How does a binder grip a surface that is greasy in the middle and charged at the edges? This site, on a helix-turn-helix protein from Halanaerobium, combines aliphatic and aromatic side chains with a rim of arginine, lysine and glutamate. A partner has to cover the nonpolar parts closely without stranding charges away from water.

The target sequence is: MIPRQISVEDGMQECLRIGMKNRILYGLIYAEEIPMSIMADKLGVHPAEISRWCCEGKIPDKEVRKKIADYFKLPEQIIFWESNL

The starting binder, a 118-residue nanobody, is: EVQLVESGGGLVQPGGSLRLSCTASGMLAIALLYGWYRQAPGNQRELAATINSNGLTAYADSVKGRFTISRDKNTVYLQMNSLKPEDTAVYYCHLFAADYNGEFEHYWGQGTQVTVSS

In silico complex, binder last:
């Protein structure tokens, strides 16, 4: 079963193929229903960073984690649980 | 298709306790987060407590030490102790989950009123 198709400009197509390390963050972003480039702009990061967080489980710097938590109105430890924060 | 059924709200005096429960039903592939949000009149809906599929919990600062979230299978509970008038709100059960098509969505219950009145 394939999740909702991310457009080719979102940079997440390979991640869908190989699997997600942070499904909570991926799902939160997916539920926003906006292009990954727009989400990246809102967070002040390059879209490739978002792919690393969701796909590879990279944990962003504390300042970026705070932006993400503020945006989704959830604590960082919940959003990054699967990445072992 | 997915349904959240809440219960346990009511009227209580300050210092009292209530226990909310919420049972999820329907066809879901994976549930990631369960929670309780609340909305007082004139305010935005805000997180009170959340628990993930592995049991990690988080609370709003305003309820820490007084509220306890827990989960047993498809039912999530909120034990609310030492209630204060400022806890008066409609409490909504929340589920963040994916269906079998892989679409992630936020699901909400109908809300249950909690009133703390002296």

Residues are numbered sequentially along each chain, not by an antibody scheme. Every structure and binding effect described here is computed, not measured. Each step makes one edit to the working design, the best so far, and is compared with it.

## Step 1: Asn52 to Gln

The binder's Asn52, in CDR2, rests against the target's Trp81, and glutamine lengthens it by one carbon. Predicted binding is weaker. The model cannot place the variant with confidence, perhaps because the amide now reaches too far for the space available.

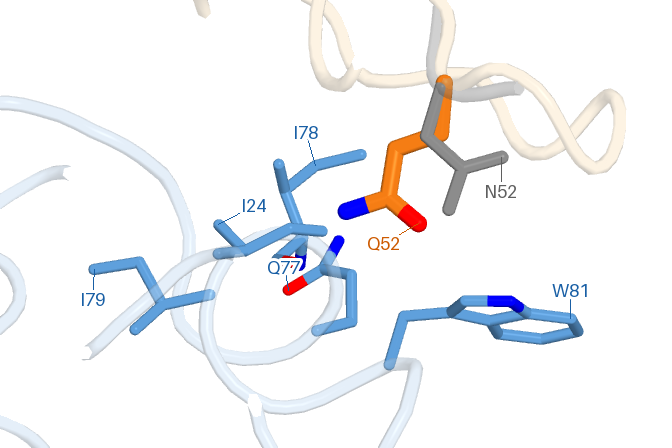
Asn52 to Gln, laid onto the working design's pose, with the old side chain gray, the new one orange, and target residues including Ile24, Ile78 and Trp81 blue. Dashes in these pictures mark polar contacts in a single prediction; the text counts only contacts that most of the models share.

## Step 2: Phe104 to Tyr

In CDR3, Phe104 lies across the target's Tyr26, Gly27 and Tyr30. With a hydroxyl added to its ring, the design is about level by the score. Tyrosine keeps Tyr26 and Gly27 but loses Tyr30, apparently at little cost. Phenylalanine stays.

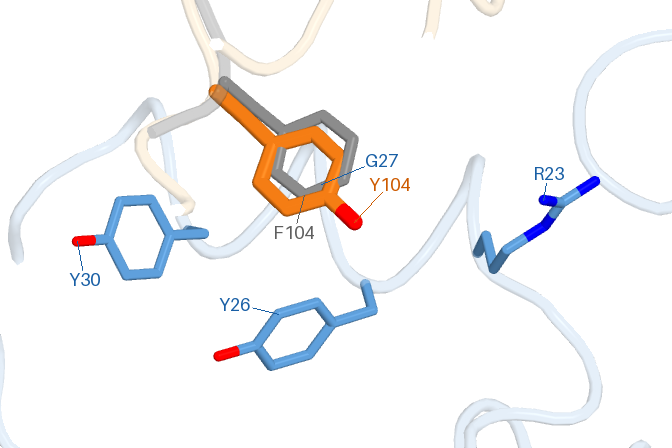
Phe104 to Tyr, with the target's Arg23, Tyr26, Gly27 and Tyr30.

## Step 3: Phe104 to Leu

Leucine replaces the same ring with a smaller, branched hydrocarbon. This variant comes out behind in the prediction, and its placement is uncertain. Glycine has no side chain, so the target's Gly27 leaves a flat stretch of helix that a ring probably covers better.

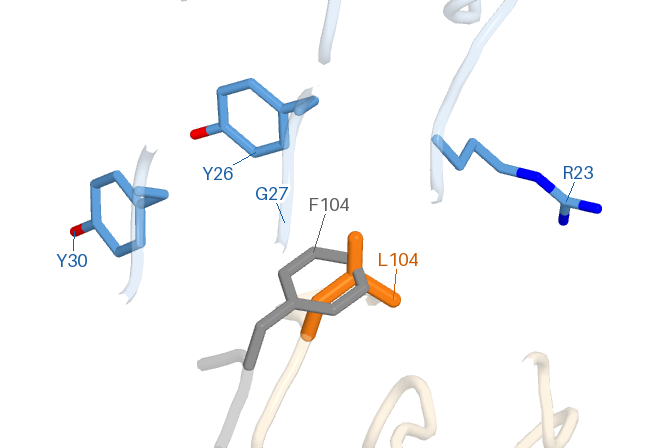
Phe104 to Leu, beside the target's Tyr26, Gly27 and Tyr30.

## Step 4: Gly102 to Glu

Gly102 in CDR3 only grazes the target's Tyr30, and glutamate gives it a long, acidic side chain. Predicted binding is essentially unchanged. Glu102 touches the target's Leu16, outside the main patch, but finds no charged partner. The edit is not kept.

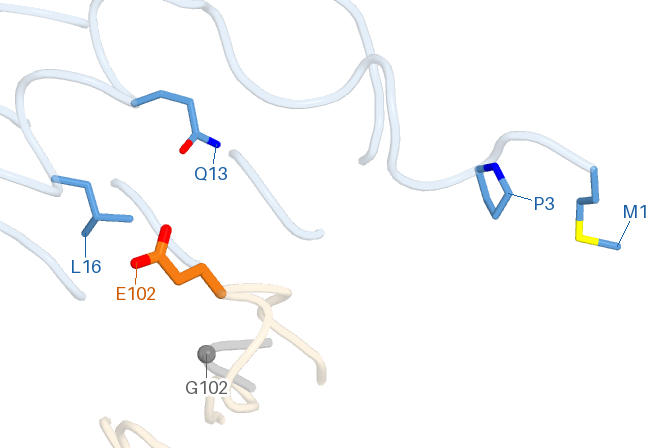
Gly102 to Glu, with the target's Met1, Pro3, Gln13 and Leu16.

## Step 5: Thr50 to Gly

Thr50 in CDR2 leans on the target's Ile78, and this edit removes its side chain. By the model, the variant is less likely to bind, and no reliable pose emerges. Glycine may leave a gap beside Ile78 while also loosening the binder's strand.

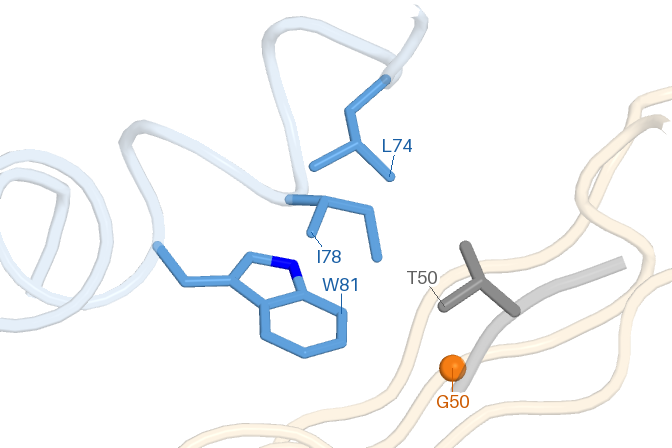
Thr50 to Gly, near the target's Leu74, Ile78 and Trp81.

## Step 6: Phe96 to Pro

Phe96, at the base of CDR3, sits against the target's Gly27 and Leu28. With proline there, predicted binding is much weaker. The complex has no dependable geometry to inspect, but proline has a short reach and lacks a backbone NH, so it could both lose the contact and distort the loop's foundation.

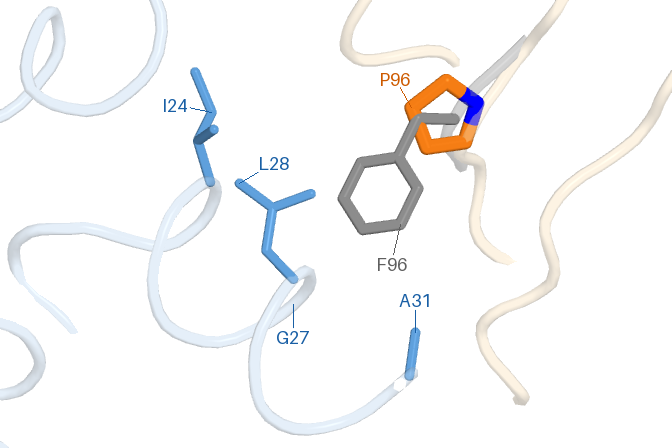
Phe96 to Pro, laid onto the working design's pose by the target's Ile24, Gly27, Leu28 and Ala31.

## Step 7: Leu32 to Arg

Leu32 in CDR1 nestles against the target's Arg23 and Ile24. Swapping it for arginine gives a design that is far inferior by the score. The model settles on no clear arrangement. A likely reason is that a positive charge now faces Arg23, while Ile24 loses a nonpolar neighbor.

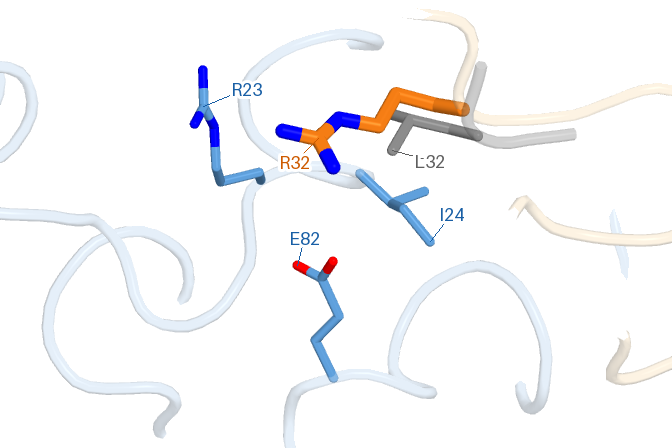
Leu32 to Arg, with the target's Arg23, Ile24 and Glu82.

## Step 8: Leu33 to Phe

The binder's Leu33, also in CDR1, spans the target's Ile24 and Ile78. Enlarging it to phenylalanine leaves the design neither ahead nor behind in the prediction. The ring retains Ile78 and trades Ile24 for Leu74, which looks like an even exchange of hydrophobic contacts. Leucine remains.

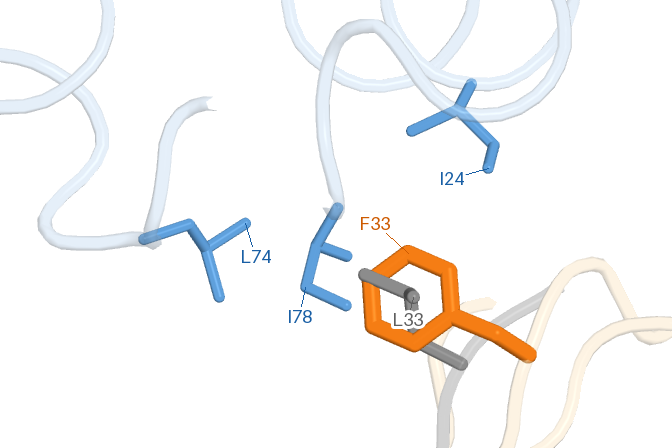
Leu33 to Phe, among the target's Ile24, Leu74 and Ile78.

## Step 9: Tyr100 to Asn

Tyr100 in CDR3 has no lasting contact with the target. With the smaller asparagine, the design is about as likely to bind, by the model. Asn100 makes no steady contact either, suggesting that this position contributes little. The edit is set aside.

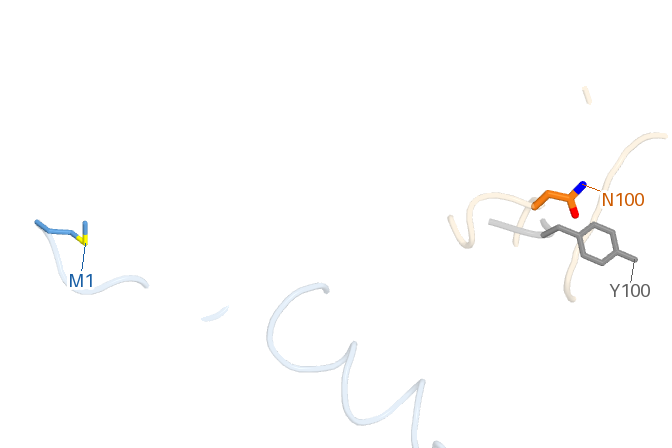
Tyr100 to Asn, shown with the target's Met1.

## Step 10: Phe96 to Thr

The ring that meets the target's Gly27 and Leu28 now becomes a small, polar threonine. The variant falls far behind in the prediction and cannot be positioned reliably. Threonine branches at its first side-chain carbon, the beta carbon, and may put its bulk too near the backbone to reach the target's helix.

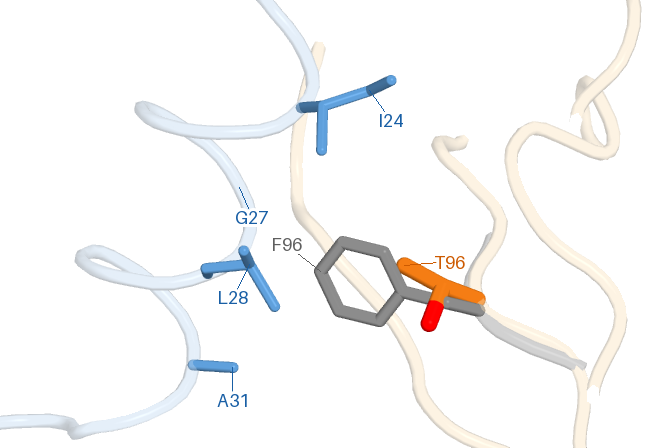
Phe96 to Thr, laid onto the working design's pose near the target's Gly27 and Leu28.

## Step 11: Phe104 to Asn

Asparagine puts a short amide where Phe104 covers the target's Tyr26, Gly27 and Tyr30. The result is inferior by the score, with an unresolved pose. Since both nonpolar leucine and polar asparagine fall short, the missing feature is probably the broad aromatic face.

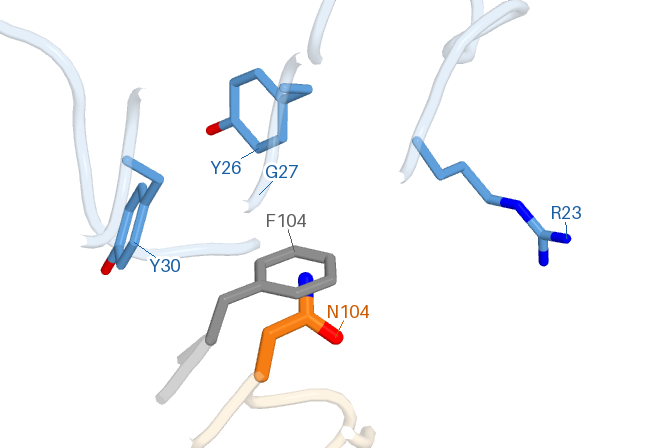
Phe104 to Asn, laid onto the working design's pose by the target's Tyr26, Gly27 and Tyr30.

## Step 12: Asn52 to Tyr

This edit offers the target's Trp81 an aromatic neighbor in place of Asn52. The model rates the variant less likely to bind and gives it no trustworthy placement. Glutamine and tyrosine differ in chemistry but are both larger than asparagine, which points to limited room.

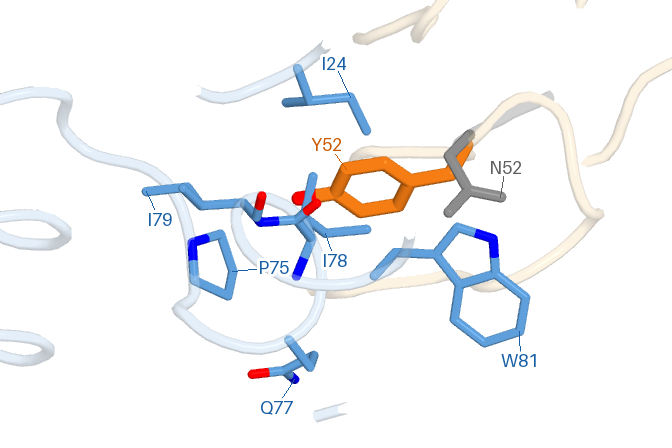
Asn52 to Tyr, laid onto the working design's pose near the target's Ile24, Ile78 and Trp81.

## Step 13: Phe96 to Leu

Leucine takes over from the phenylalanine facing the target's Gly27 and Leu28. Predicted binding is stronger, and this becomes the working design. Leu96 touches the same two residues, so the contacts alone do not explain the gain. Like phenylalanine, leucine branches one carbon beyond the beta carbon, and its smaller tip may fit more comfortably.

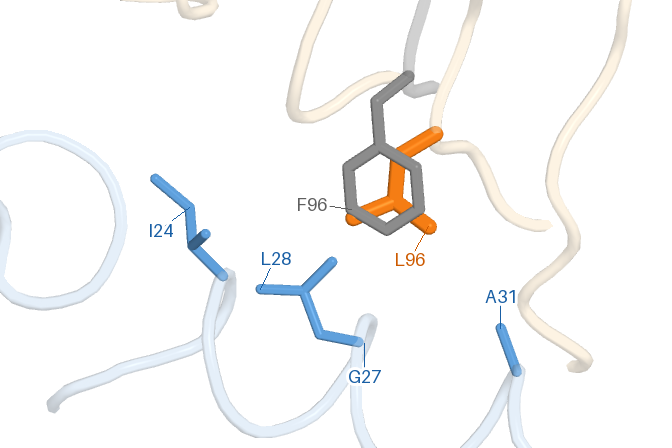
Phe96 to Leu, with the target's Ile24, Gly27, Leu28 and Ala31.

## Step 14: Leu96 to Ile

Isoleucine has the same atoms as Leu96, which contacts the target's Gly27 and Leu28, but arranges them differently. The variant is much less likely to bind, by the model, and lacks a credible pose. Hydrophobicity hardly changes, so shape is the probable cause: isoleucine shares threonine's beta branch.

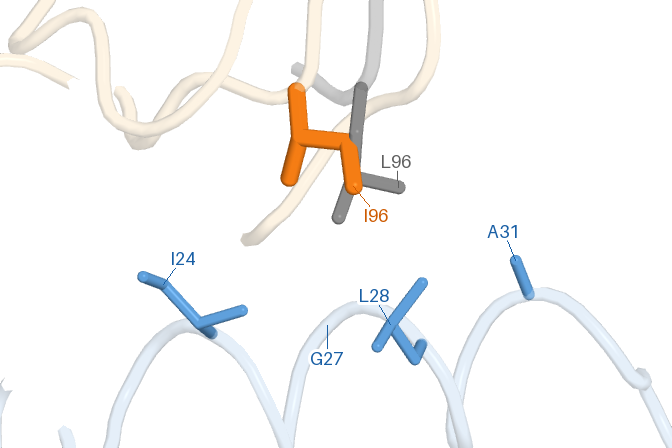
Leu96 to Ile, beside the target's Ile24, Gly27, Leu28 and Ala31.

## Step 15: Ile30 to Asp

The binder's Ile30, in CDR1, just brushes the target's Arg23. With aspartate in its place, the design comes out ahead in the prediction, and the edit is carried forward.

Asp30 forms a salt bridge with Arg23, plausibly a better use of this charged rim than a passing nonpolar touch. CDR2 adjusts too: Asn52 now meets the target's Ile24 and hydrogen-bonds to the backbone of Ile78, while the binder's Leu56 loses contact with Ile78. The benefit may come from these shifts as well as the charge pair.

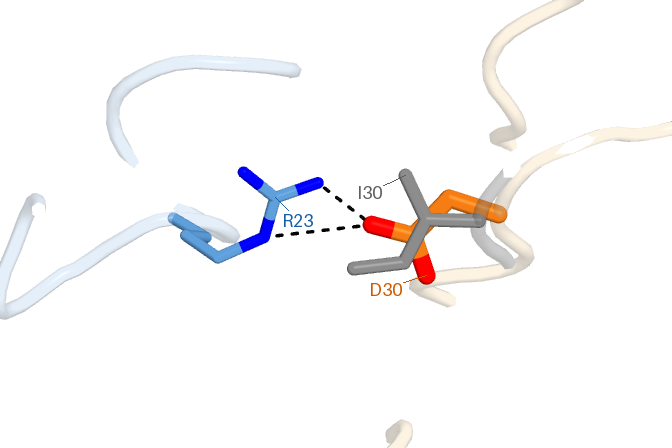
Ile30 to Asp, with the target's Arg23.

## Step 16: Phe104 to Tyr

The edit from step 2 returns in a binder that now carries Leu96 and Asp30, with Phe104 still over the target's Tyr26, Gly27 and Tyr30. The variant is superior by the score and becomes the working design.

This time tyrosine retains all three contacts. No hydrogen bond from its hydroxyl appears, so the source of the gain is unclear. The intervening edits may have changed how the ring sits, and an edit that is neutral in one background can be worth repeating in another.

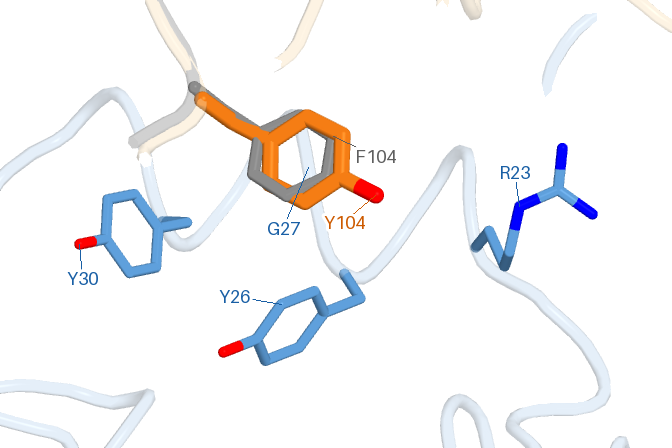
Phe104 to Tyr, with the target's Arg23, Tyr26, Gly27 and Tyr30.

## Step 17: Ala58 to Leu

Ala58 in CDR2 sets its methyl group against the target's Pro75 and Ile78. When it grows to leucine, predicted binding is far weaker.

Leu58 keeps both contacts and adds the target's Gln77, while the binder's Leu33 picks up Ile78 and Asn52 picks up Trp81. However, Asn52 loses Ile24 and its hydrogen bond to the Ile78 backbone. The extra bulk seems to push CDR2 out of position, at a cost the new contacts do not repay.

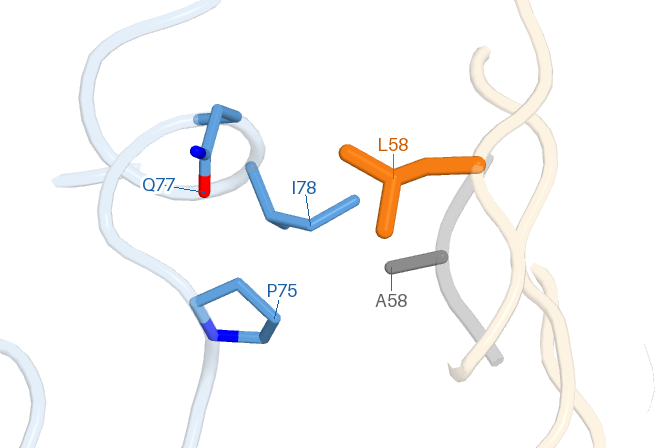
Ala58 to Leu, with the target's Pro75, Gln77 and Ile78.

## Step 18: Leu56 to Asn

Leu56 in CDR2 lies against the target's Trp81, and asparagine is a polar substitute of similar shape. The prediction shows no real difference. Asn56 still touches Trp81, so this contact apparently does not require a purely nonpolar side chain. Leucine is retained.

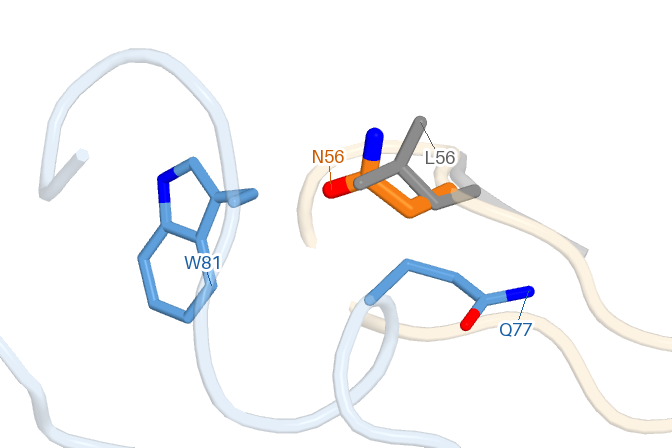
Leu56 to Asn, with the target's Gln77 and Trp81.

## What this target wants

The best design overall comes from step 16 and carries Phe96 to Leu, Ile30 to Asp and Phe104 to Tyr. Its predicted binding is much stronger than the starting nanobody's, although the modelled interface is only moderately certain.

The final sequence is: EVQLVESGGGLVQPGGSLRLSCTASGMLADALLYGWYRQAPGNQRELAATINSNGLTAYADSVKGRFTISRDKNTVYLQMNSLKPEDTAVYYCHLLAADYNGEYEHYWGQGTQVTVSS

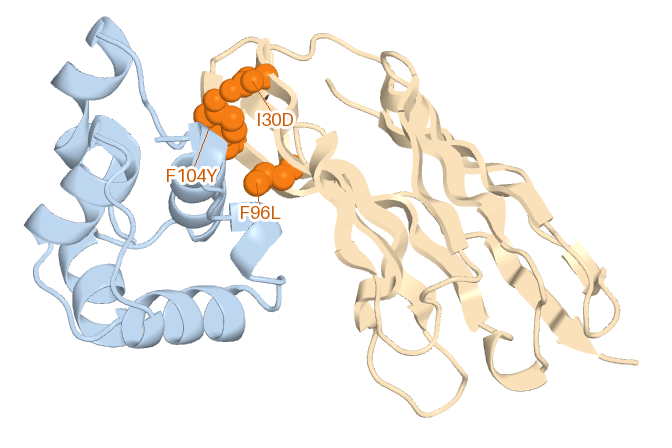
The whole final complex, with the target pale blue, the binder pale orange, and side chains that differ from the start as orange spheres.

Along the target's helix from Arg23 to Tyr30, the predictions favor closely matched shapes and a complementary charge. Binder position 96 prefers leucine against Gly27 and Leu28, and position 104 wants an aromatic ring, tyrosine in the final background. In CDR1, Asp30 pairs with the target's Arg23, while nonpolar residues at 32 and 33 cover its Ile24.

Around the target's Pro75 and Ile78, they favor compact binder residues: Thr50, Ala58, and Asn52 with its hydrogen bond to the target's backbone. Binder positions 33, 56, 100 and 102 each tolerate the one alternative tried. The binder's Glu105 sits near the target's Glu33, a possible repulsion that remains untested.

The predictions argue against proline or beta branching at binder position 96, losing the ring at 104, arginine at 32, removing the side chain at 50, and extra bulk at 52 or 58.